# Fitting a nanobody to a putative restriction endonuclease domain

The site posed a mixed chemical problem. Its nonpolar side chains offered surface to bury, but they lay among charged groups and exposed backbone, which need polar partners once water is displaced. The target was a putative restriction endonuclease domain-containing protein from Actinomycetes, possibly a single domain of it, and the binder was a nanobody.

Target sequence: MLMLRLLERSLRPPEEFLVAREMTVTLGLRQRPEPDILIVRRSAFTAKTTSFKPEDVHLAVEVVSDESRERDRTTKPIKYSDAGIRHFWRVEQEDALPVVYTFELEPSVRAYVPTGIHRKRLRTSIGFDVDIDLDLEAAAR

Starting nanobody: QLQLVESGGGLVQAGGSMRLSCAASRNDGFYVVGWHRQAPGKQRELVAKIIAGRITYADSVKGRFTISRDNTKNTVYLQMNSLKVEDTAVYYCAAILEGEPGLYWGQGTQVTVSS

Folding the sequences together gives this model.
Amino acid sequence: MLMLRLLERSLRPPEEFLVAREMTVTLGLRQRPEPDILIVRRSAFTAKTTSFKPEDVHLAVEVVSDESRERDRTTKPIKYSDAGIRHFWRVEQEDALPVVYTFELEPSVRAYVPTGIHRKRLRTSIGFDVDIDLDLEAAAR
Amino acid sequence: QLQLVESGGGLVQAGGSMRLSCAASRNDGFYVVGWHRQAPGKQRELVAKIIAGRITYADSVKGRFTISRDNTKNTVYLQMNSLKVEDTAVYYCAAILEGEPGLYWGQGTQVTVSS
């Protein structure tokens, strides 16, 4: 919860994108995973939107819990990269501190290539610059 | 550094079988390993891949090709059965390592399927 609040408040994409929480992505007839946070094209989000197509998803974020660890490290990233979602972040904790693992799609193999491991501060580019202070204590105030 | 070396290619008649091998210089830390191919004048395309033990095949090779891995020999295999002339291509081994940036390719091995 606190990590999701931090990320949702701190992500400031350009106007063509929106930040969405806990919305499904329709990958097929019976495959509708729900990333913890999404960045999607603005044109795909209307008052009637209940699920996104993968081509409208720019970033998917999973915040790993002990219960979801295997799925968030393996199953979901594979589904997202197979669907062509360009950017993926996996957020974990080490000694109660957040660690963000960032990935980018390699189209030639349709799989994610690691692009960084970020502690204390997330500085990266996903078609626009991201610079987020990963201070959970400050976010709680 | 990761080095990938393909072997096992050559000439084969349509309907025949062939097994390609990809020897890796490291035994651990693989997130993705797989096979791709490029026919003359075409773009390189996926044939088969293993991601964290999950296998994916291109539709054009399902039921005919089998990817497997022998961790004791640091080798990834592609068993190709019921070969067709359209399978003629240079076959490349590819890998992505866990926790390290980089996409690694082998030099390729030629497979030629004659009618």
């Amino acid at each position: 919860m606190l990590m999701l609040r931090l990320l949702e408040r701190s992500l400031r994409p350009p106007e063509e994108f929106l930040v969405a929480r806990e919305m499904t992505v329709t990958l097929g007839l019976r495959q509708r995973p729900e990333p913890d946070i999404l960045i999607v094209r603005r044109s795909a989000f209307t008052a009637k939107t209940t699920s996104f197509k993968p081509e409208d998803v720019h970033l998917a974020v999973e915040v790993v819990s002990d219960e979801s660890r295997e799925r968030d490290r393996t199953t979901k990233p594979i589904k997202y990269s197979d669907a062509g979602i360009r950017h993926f972040w996996r957020v974990e904790q080490e000694d109660a501190l957040p660690v963000v693992y960032t990935f980018e799609l390699e189209p030639s193999v349709r799989a994610y290539v690691p692009t960084g491991i970020h502690r204390k501060r997330l500085r990266t580019s996903i078609g626009f610059d991201v610079d987020i202070d990963l201070d959970l204590e400050a976010a709680a105030r | 550094q990761l080095q990938l070396v393909e072997s096992g290619g050559g000439l084969v008649q349509a309907g025949g079988s062939m097994r390609l091998s990809c020897a890796a210089s490291r035994n651990d830390g693989f997130y993705v390993v797989g096979w791709h191919r490029q026919a003359p004048g075409k773009q390189r395309e996926l044939v088969a891949k293993i991601i964290a033990g999950r296998i994916t095949y291109a539709d054009s090779v399902k039921g005919r090709f089998t990817i497997s891995r022998d961790n004791t020999k640091n080798t990834v295999y592609l068993q190709m059965n019921s070969l067709k002339v359209e399978d003629t291509a240079v076959y490349y081994c590819a890998a992505i390592l866990e926790g390290e940036p980089g996409l690694y390719w082998g030099q390729g091995t030629q497979v030629t399927v004659s009618s």

All structures and outcomes described here were computed, not measured. Numbering runs sequentially along each chain and follows no antibody scheme.

In the starting model, the binder's CDR2 loop met a helical region, with I51 and R54 against target I78 and A52 against target T74. Binder K49 formed a salt bridge with target D82 and hydrogen bonds to the backbone of target V109 and R110. In the binder's framework, H36 hydrogen-bonded to the backbone of target S108 and joined W105 against target V109. From CDR3, I96 covered target V113, and L103 met target E106 and V109.

Each trial applied swaps to the working design, the best nanobody so far, and was compared with it.

## Trial 1: Y31F and L97W

Y31F in CDR1 and L97W in CDR3 reduced predicted binding and were dropped. Binder Y31 had grazed target P77, I78 and Y112, while L97 had grazed target P114. The variant could not be placed reliably, and the effects of losing a hydroxyl and adding a large ring could not be separated.

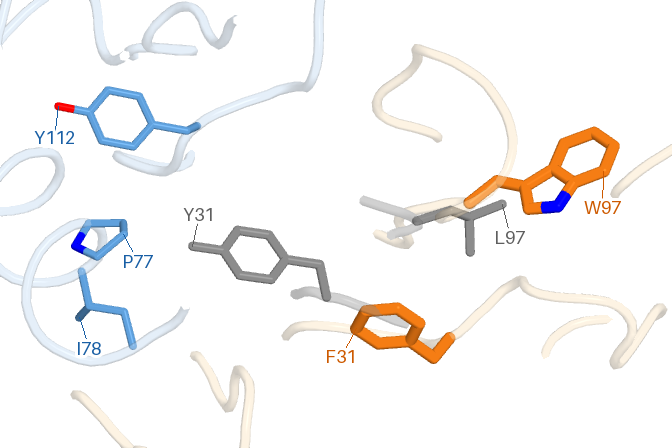
Y31F and L97W laid onto the earlier pose, with old side chains gray, new ones orange, and target P77, I78 and Y112 blue. These views use one predicted model apiece and draw its polar contacts as dashes; some don't hold up in repeat predictions, and the text doesn't count them.

## Trial 2: R54Y, E98S and G99Q

With R54Y in CDR2 and E98S and G99Q in CDR3, computed binding went up, and all three were kept. Binder R54 had rested on target I78, whereas the broad tyrosine ring covered target T74 as well. Binder S98 picked up a faint contact with target P114, position 99 lost one, and binder V32 settled against target A111. This trial alone could not assign the credit.

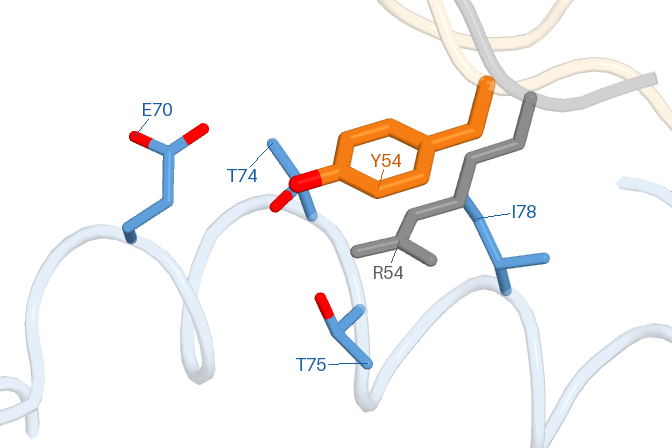
R54Y beside target E70, T74, T75 and I78.

## Trial 3: Y54R

Y54R alone gave a predicted loss, so tyrosine stayed. Its ring had lain on target T74 and I78, and the arginine variant had no dependable pose. This suggested that tyrosine had contributed to the previous gain, perhaps by burying nonpolar surface in that version of CDR2.

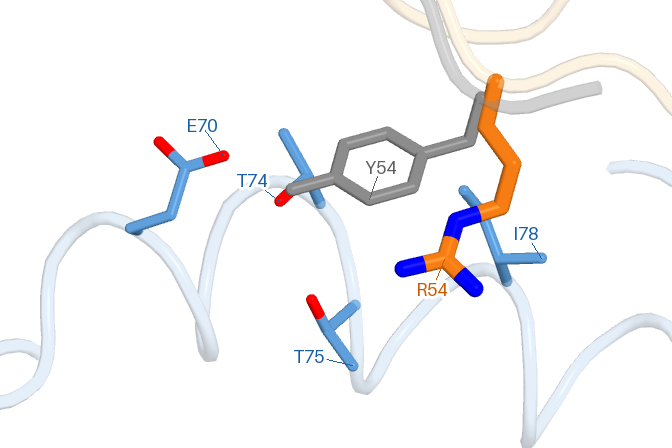
Y54R beside target E70, T74, T75 and I78.

## Trial 4: Y31V, Y54L and G102T

Y31V, Y54L and G102T, one in each CDR, ranked far worse and were discarded. They removed the ring on target T74 and I78, shortened a side chain near target P77 and Y112, and replaced a flexible glycine beside target V113. No trustworthy pose emerged to show which mattered.

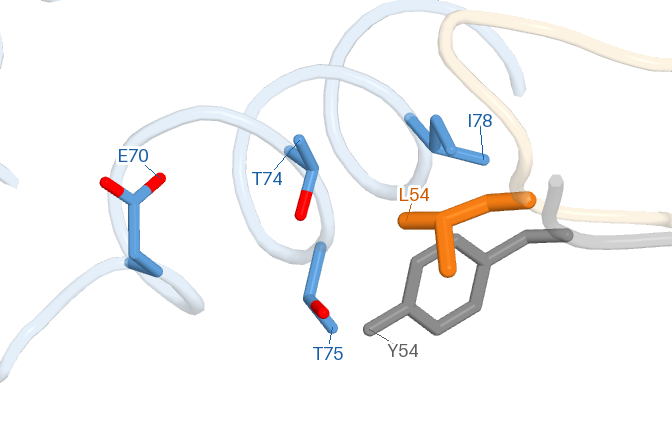
Y54L with target E70, T74, T75 and I78.

## Trial 5: S98V

S98V in CDR3 caused a large predicted loss, and serine was retained. It had only brushed target P114, so contacts did not explain why the variant lacked a reliable pose. Valine branches next to the backbone and has no hydroxyl, which may have disturbed the loop's shape.

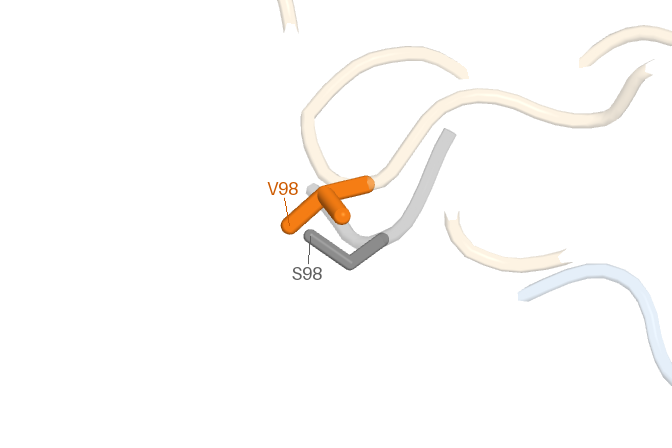
S98V, with no target residue close enough to draw.

## Trial 6: F30I

F30I in CDR1 improved predicted binding and entered the working design. Neither phenylalanine nor isoleucine held a steady contact with the target. The smaller side chain might have helped the loop settle, but the interface offered no explanation.

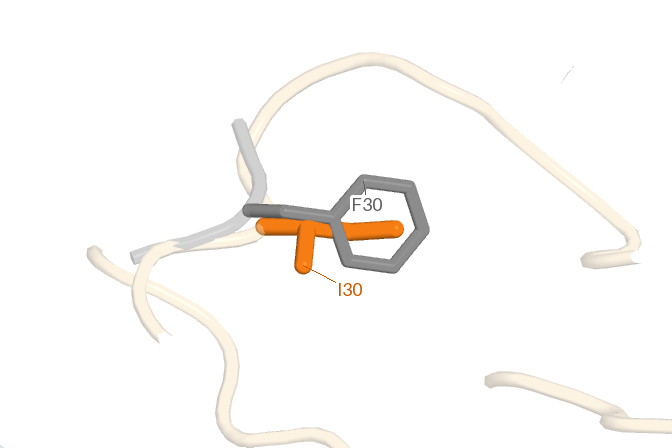
F30I, with no target residue within drawing distance.

## Trial 7: Y31F and I96H

After Y31F and I96H, computed binding went down sharply, and neither was kept. Binder I96 in CDR3 had nestled against target V109 and V113, while Y31 had skimmed target Y112. A polar histidine plausibly suited those valines poorly, although the pose was uncertain and Y31F could have contributed.

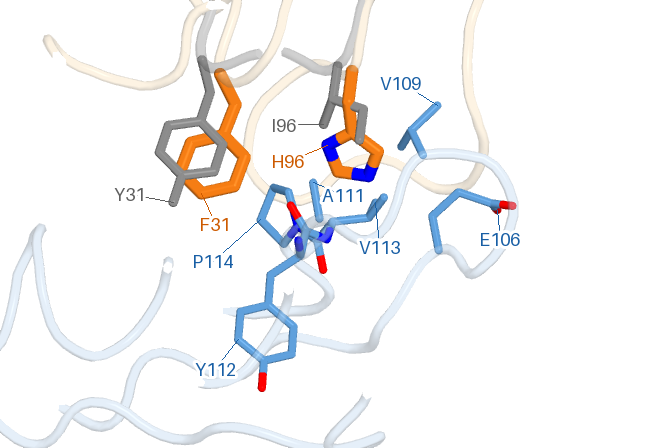
I96H and Y31F laid onto the earlier pose, near target V109, Y112 and V113.

## Trial 8: I96L and S98R

The CDR3 pair I96L and S98R ranked worse and was set aside. Binder L96 still reached target V113 but lost isoleucine's contact with target V109. Arginine, like serine, only brushed target P114. Moving the branch point at position 96 may have loosened the fit, though this pair did not isolate it.

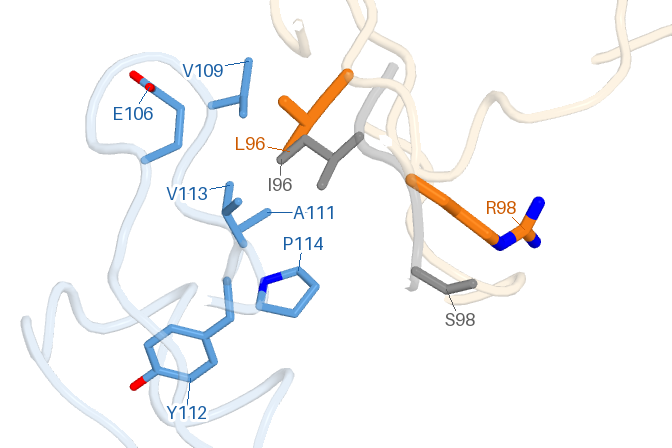
I96L and S98R with target V109, V113 and P114.

## Trial 9: Y31I, I51T and L103I

Together, Y31I, I51T and L103I were predicted to weaken binding greatly and were rejected. Binder I51 had covered target I78, L103 had met target E106 and V109, and Y31 had lightly touched target Y112. A smaller, polar residue in CDR2 or altered branching in CDR3 could have spoiled the packing, but there was no secure pose to inspect.

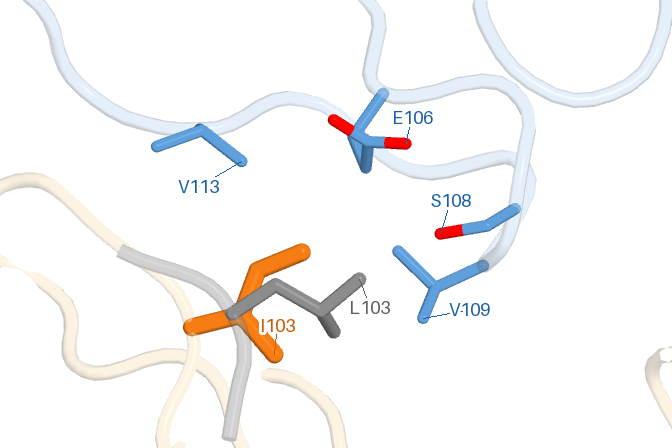
L103I near target E106, S108, V109 and V113.

## Trial 10: I51W, I96Y and G102W

I51W, I96Y and G102W brought a large predicted loss, leaving the working design as it was. The binder's isoleucines had fitted against target I78, V109 and V113, and its glycine had just reached target V113. The bulky aromatic replacements may have crowded the interface, although their placement was unresolved.

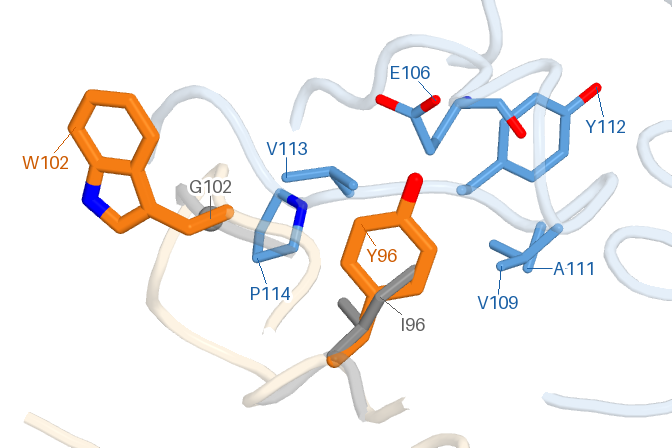
I96Y and G102W laid onto the earlier pose, near target E106, V109 and V113.

## Trial 11: V32M, I51W and L103H

With V32M, I51W and L103H, predicted binding was greatly reduced, and none carried forward. Binder V32 in CDR1 had contacted target A111, I51 target I78, and L103 target E106 and V109. Longer, bulkier or more polar side chains could each have upset that fit, and the variant found no convincing pose.

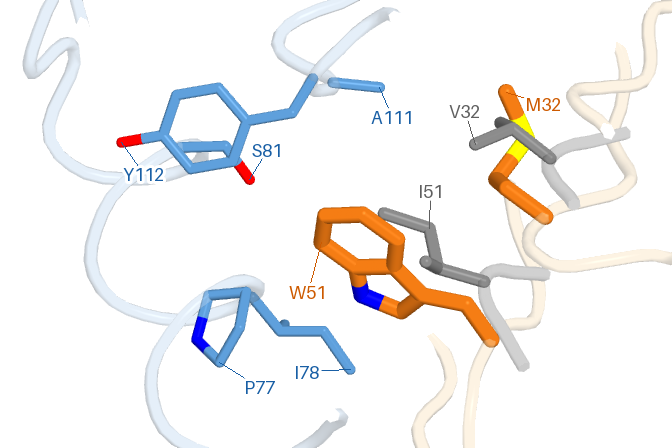
I51W and V32M with target P77, I78, S81, A111 and Y112.

## Trial 12: Q99I

Q99I in CDR3 left predicted binding essentially unchanged, so glutamine stayed. Both side chains made only glancing contact with target P114 and I117. Extra hydrophobicity apparently offered little where so little surface met.

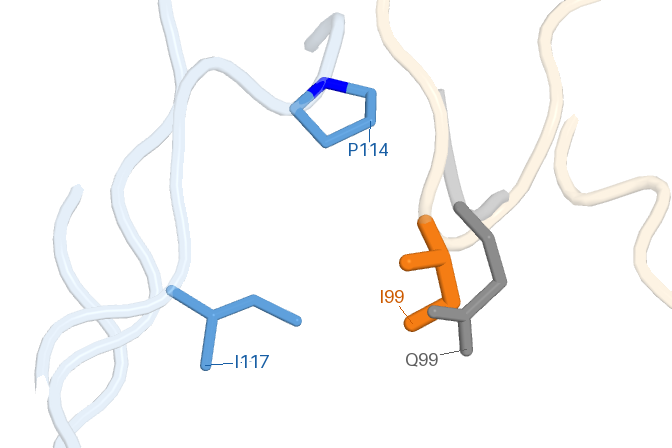
Q99I beside target P114 and I117.

## Trial 13: I51W, A94Y and E100V

I51W in CDR2, with A94Y and E100V in CDR3, ranked far worse and was abandoned. The tryptophan spread beyond target I78 to P77, S81 and Y112. Binder Y94 pressed on target V109, which alanine had only grazed, and V100 lost a faint contact with target P114.

Meanwhile, binder H36 and K49 lost their hydrogen bonds to the backbone of target S108 and V109, respectively. The added bulk may have displaced these polar pairs, costing more than the extra packing returned.

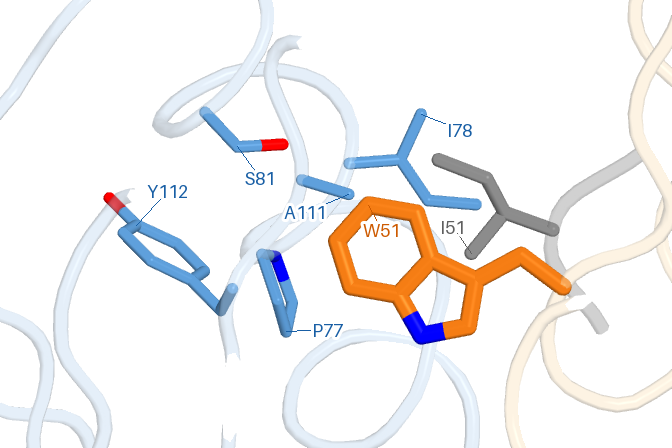
I51W among target P77, I78, S81, A111 and Y112.

## Trial 14: Y54R and I55L

The CDR2 swaps Y54R and I55L produced a predicted gain and were both adopted. Binder R54 preserved tyrosine's contact with target I78 and added a salt bridge to target D82, while binder V32 lost its packing with target A111. Neither residue at position 55 steadily touched the target.

Y54R alone had ranked worse in trial 3, so context evidently mattered. The neighbouring leucine, or the intervening F30I, may have helped arginine reach the carboxylate.

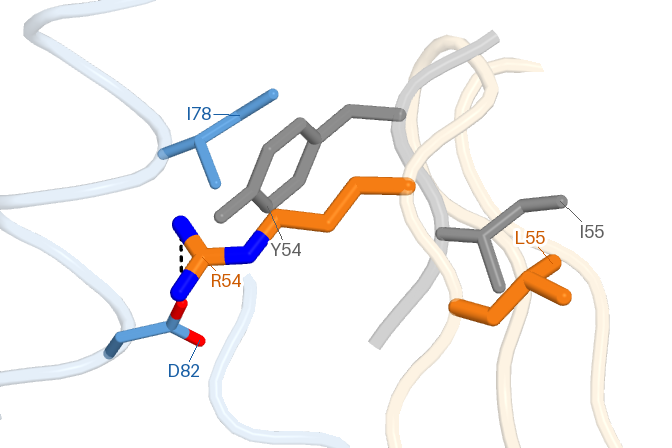
Y54R and I55L with target I78 and D82.

## Trial 15: S98I and P101W

S98I and P101W sent computed binding steeply down and were not retained. Both original CDR3 residues had skimmed target P114, with proline also near target V113, and the variant could not be positioned confidently. Branching at position 98 echoed S98V, but replacing a rigid proline could also have reshaped the loop.

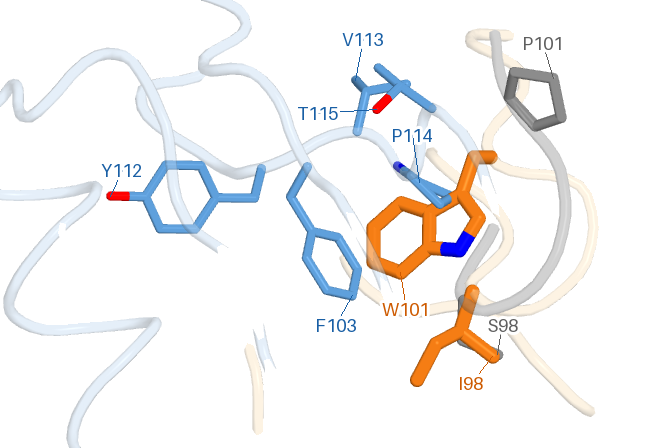
P101W and S98I laid onto the earlier pose, near target F103, V113 and P114.

## Trial 16: I96L

I96L on its own gave a large predicted loss, so isoleucine remained. This time both isomers contacted target V109 and V113, leaving the result unexplained by contact partners. Alongside trial 8, it suggested that isoleucine's exact shape or backbone preference mattered beyond its hydrophobicity.

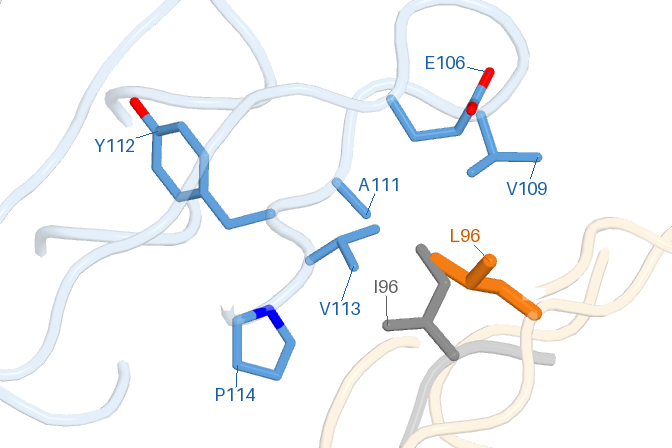
I96L near target V109, A111 and V113.

## Trial 17: A52V

A52V in CDR2 made no appreciable difference to predicted binding and was not adopted. Valine turned alanine's light touch on target I78 into firmer packing, and binder I96 gained contact with target A111. More contact did not translate into a better rank.

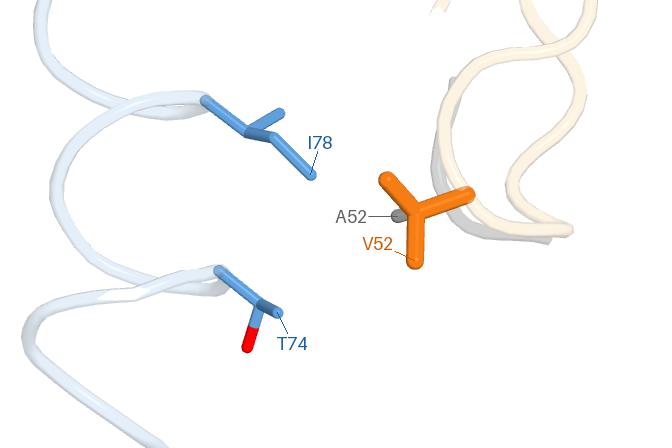
A52V beside target T74 and I78.

## Trial 18: T56D

T56D in CDR2 was predicted to strengthen binding and was kept. Threonine had made no steady target contact, whereas aspartate put a negative charge near target D82. Binder K49 also lost its salt bridge to that residue, and binder R54 came off target I78. These changes would ordinarily look unfavorable and did not explain the gain.

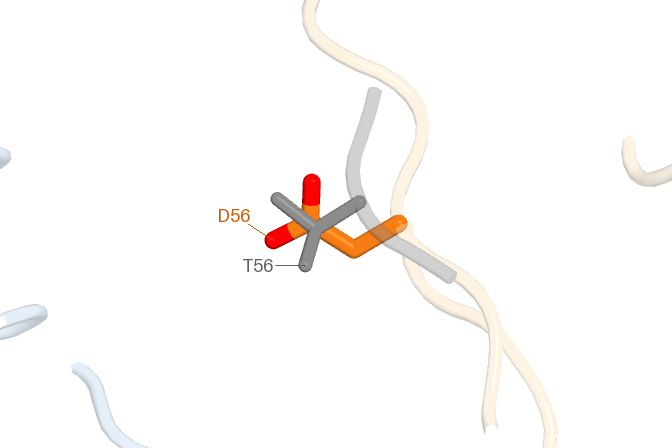
T56D, with no target residue near enough to be drawn.

## The final design

The working design after trial 18 was the best overall: QLQLVESGGGLVQAGGSMRLSCAASRNDGIYVVGWHRQAPGKQRELVAKIIAGRLDYADSVKGRFTISRDNTKNTVYLQMNSLKVEDTAVYYCAAILSQEPGLYWGQGTQVTVSS

It carried F30I, I55L, T56D, E98S and G99Q, with position 54 back at arginine. It ranked far better than the start, and its interface was predicted with confidence.

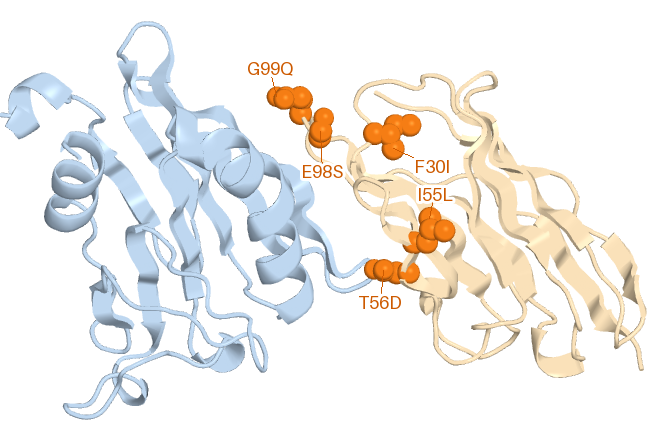
The final complex, with the target pale blue, the binder pale orange, and side chains that differ from the start as orange spheres.

## What this target wants from a binder

The predictions favored aliphatic side chains on the nonpolar patches: binder I51 on target I78, I96 on target V109 and V113, and L103 on target E106 and V109. Binder V32 and framework L46 also lay against target V109. The evidence was most direct at position 96, where even leucine ranked far worse; positions 32, 51 and 103 were changed only in combinations.

Around that packing, the favored design used binder H36 and K49 to hydrogen-bond to the target backbone from S108 to R110, and binder R54 to pair with target D82, although tyrosine had been preferred at position 54 in an earlier background. The predictions also favored binder I30 and D56, for reasons the contacts did not reveal.

They disfavored valine at binder position 98, and probably similar branched residues there. They also disfavored combinations that put large aromatic or polar side chains into the aliphatic positions, including one that gained packing while giving up hydrogen bonds to the target's backbone.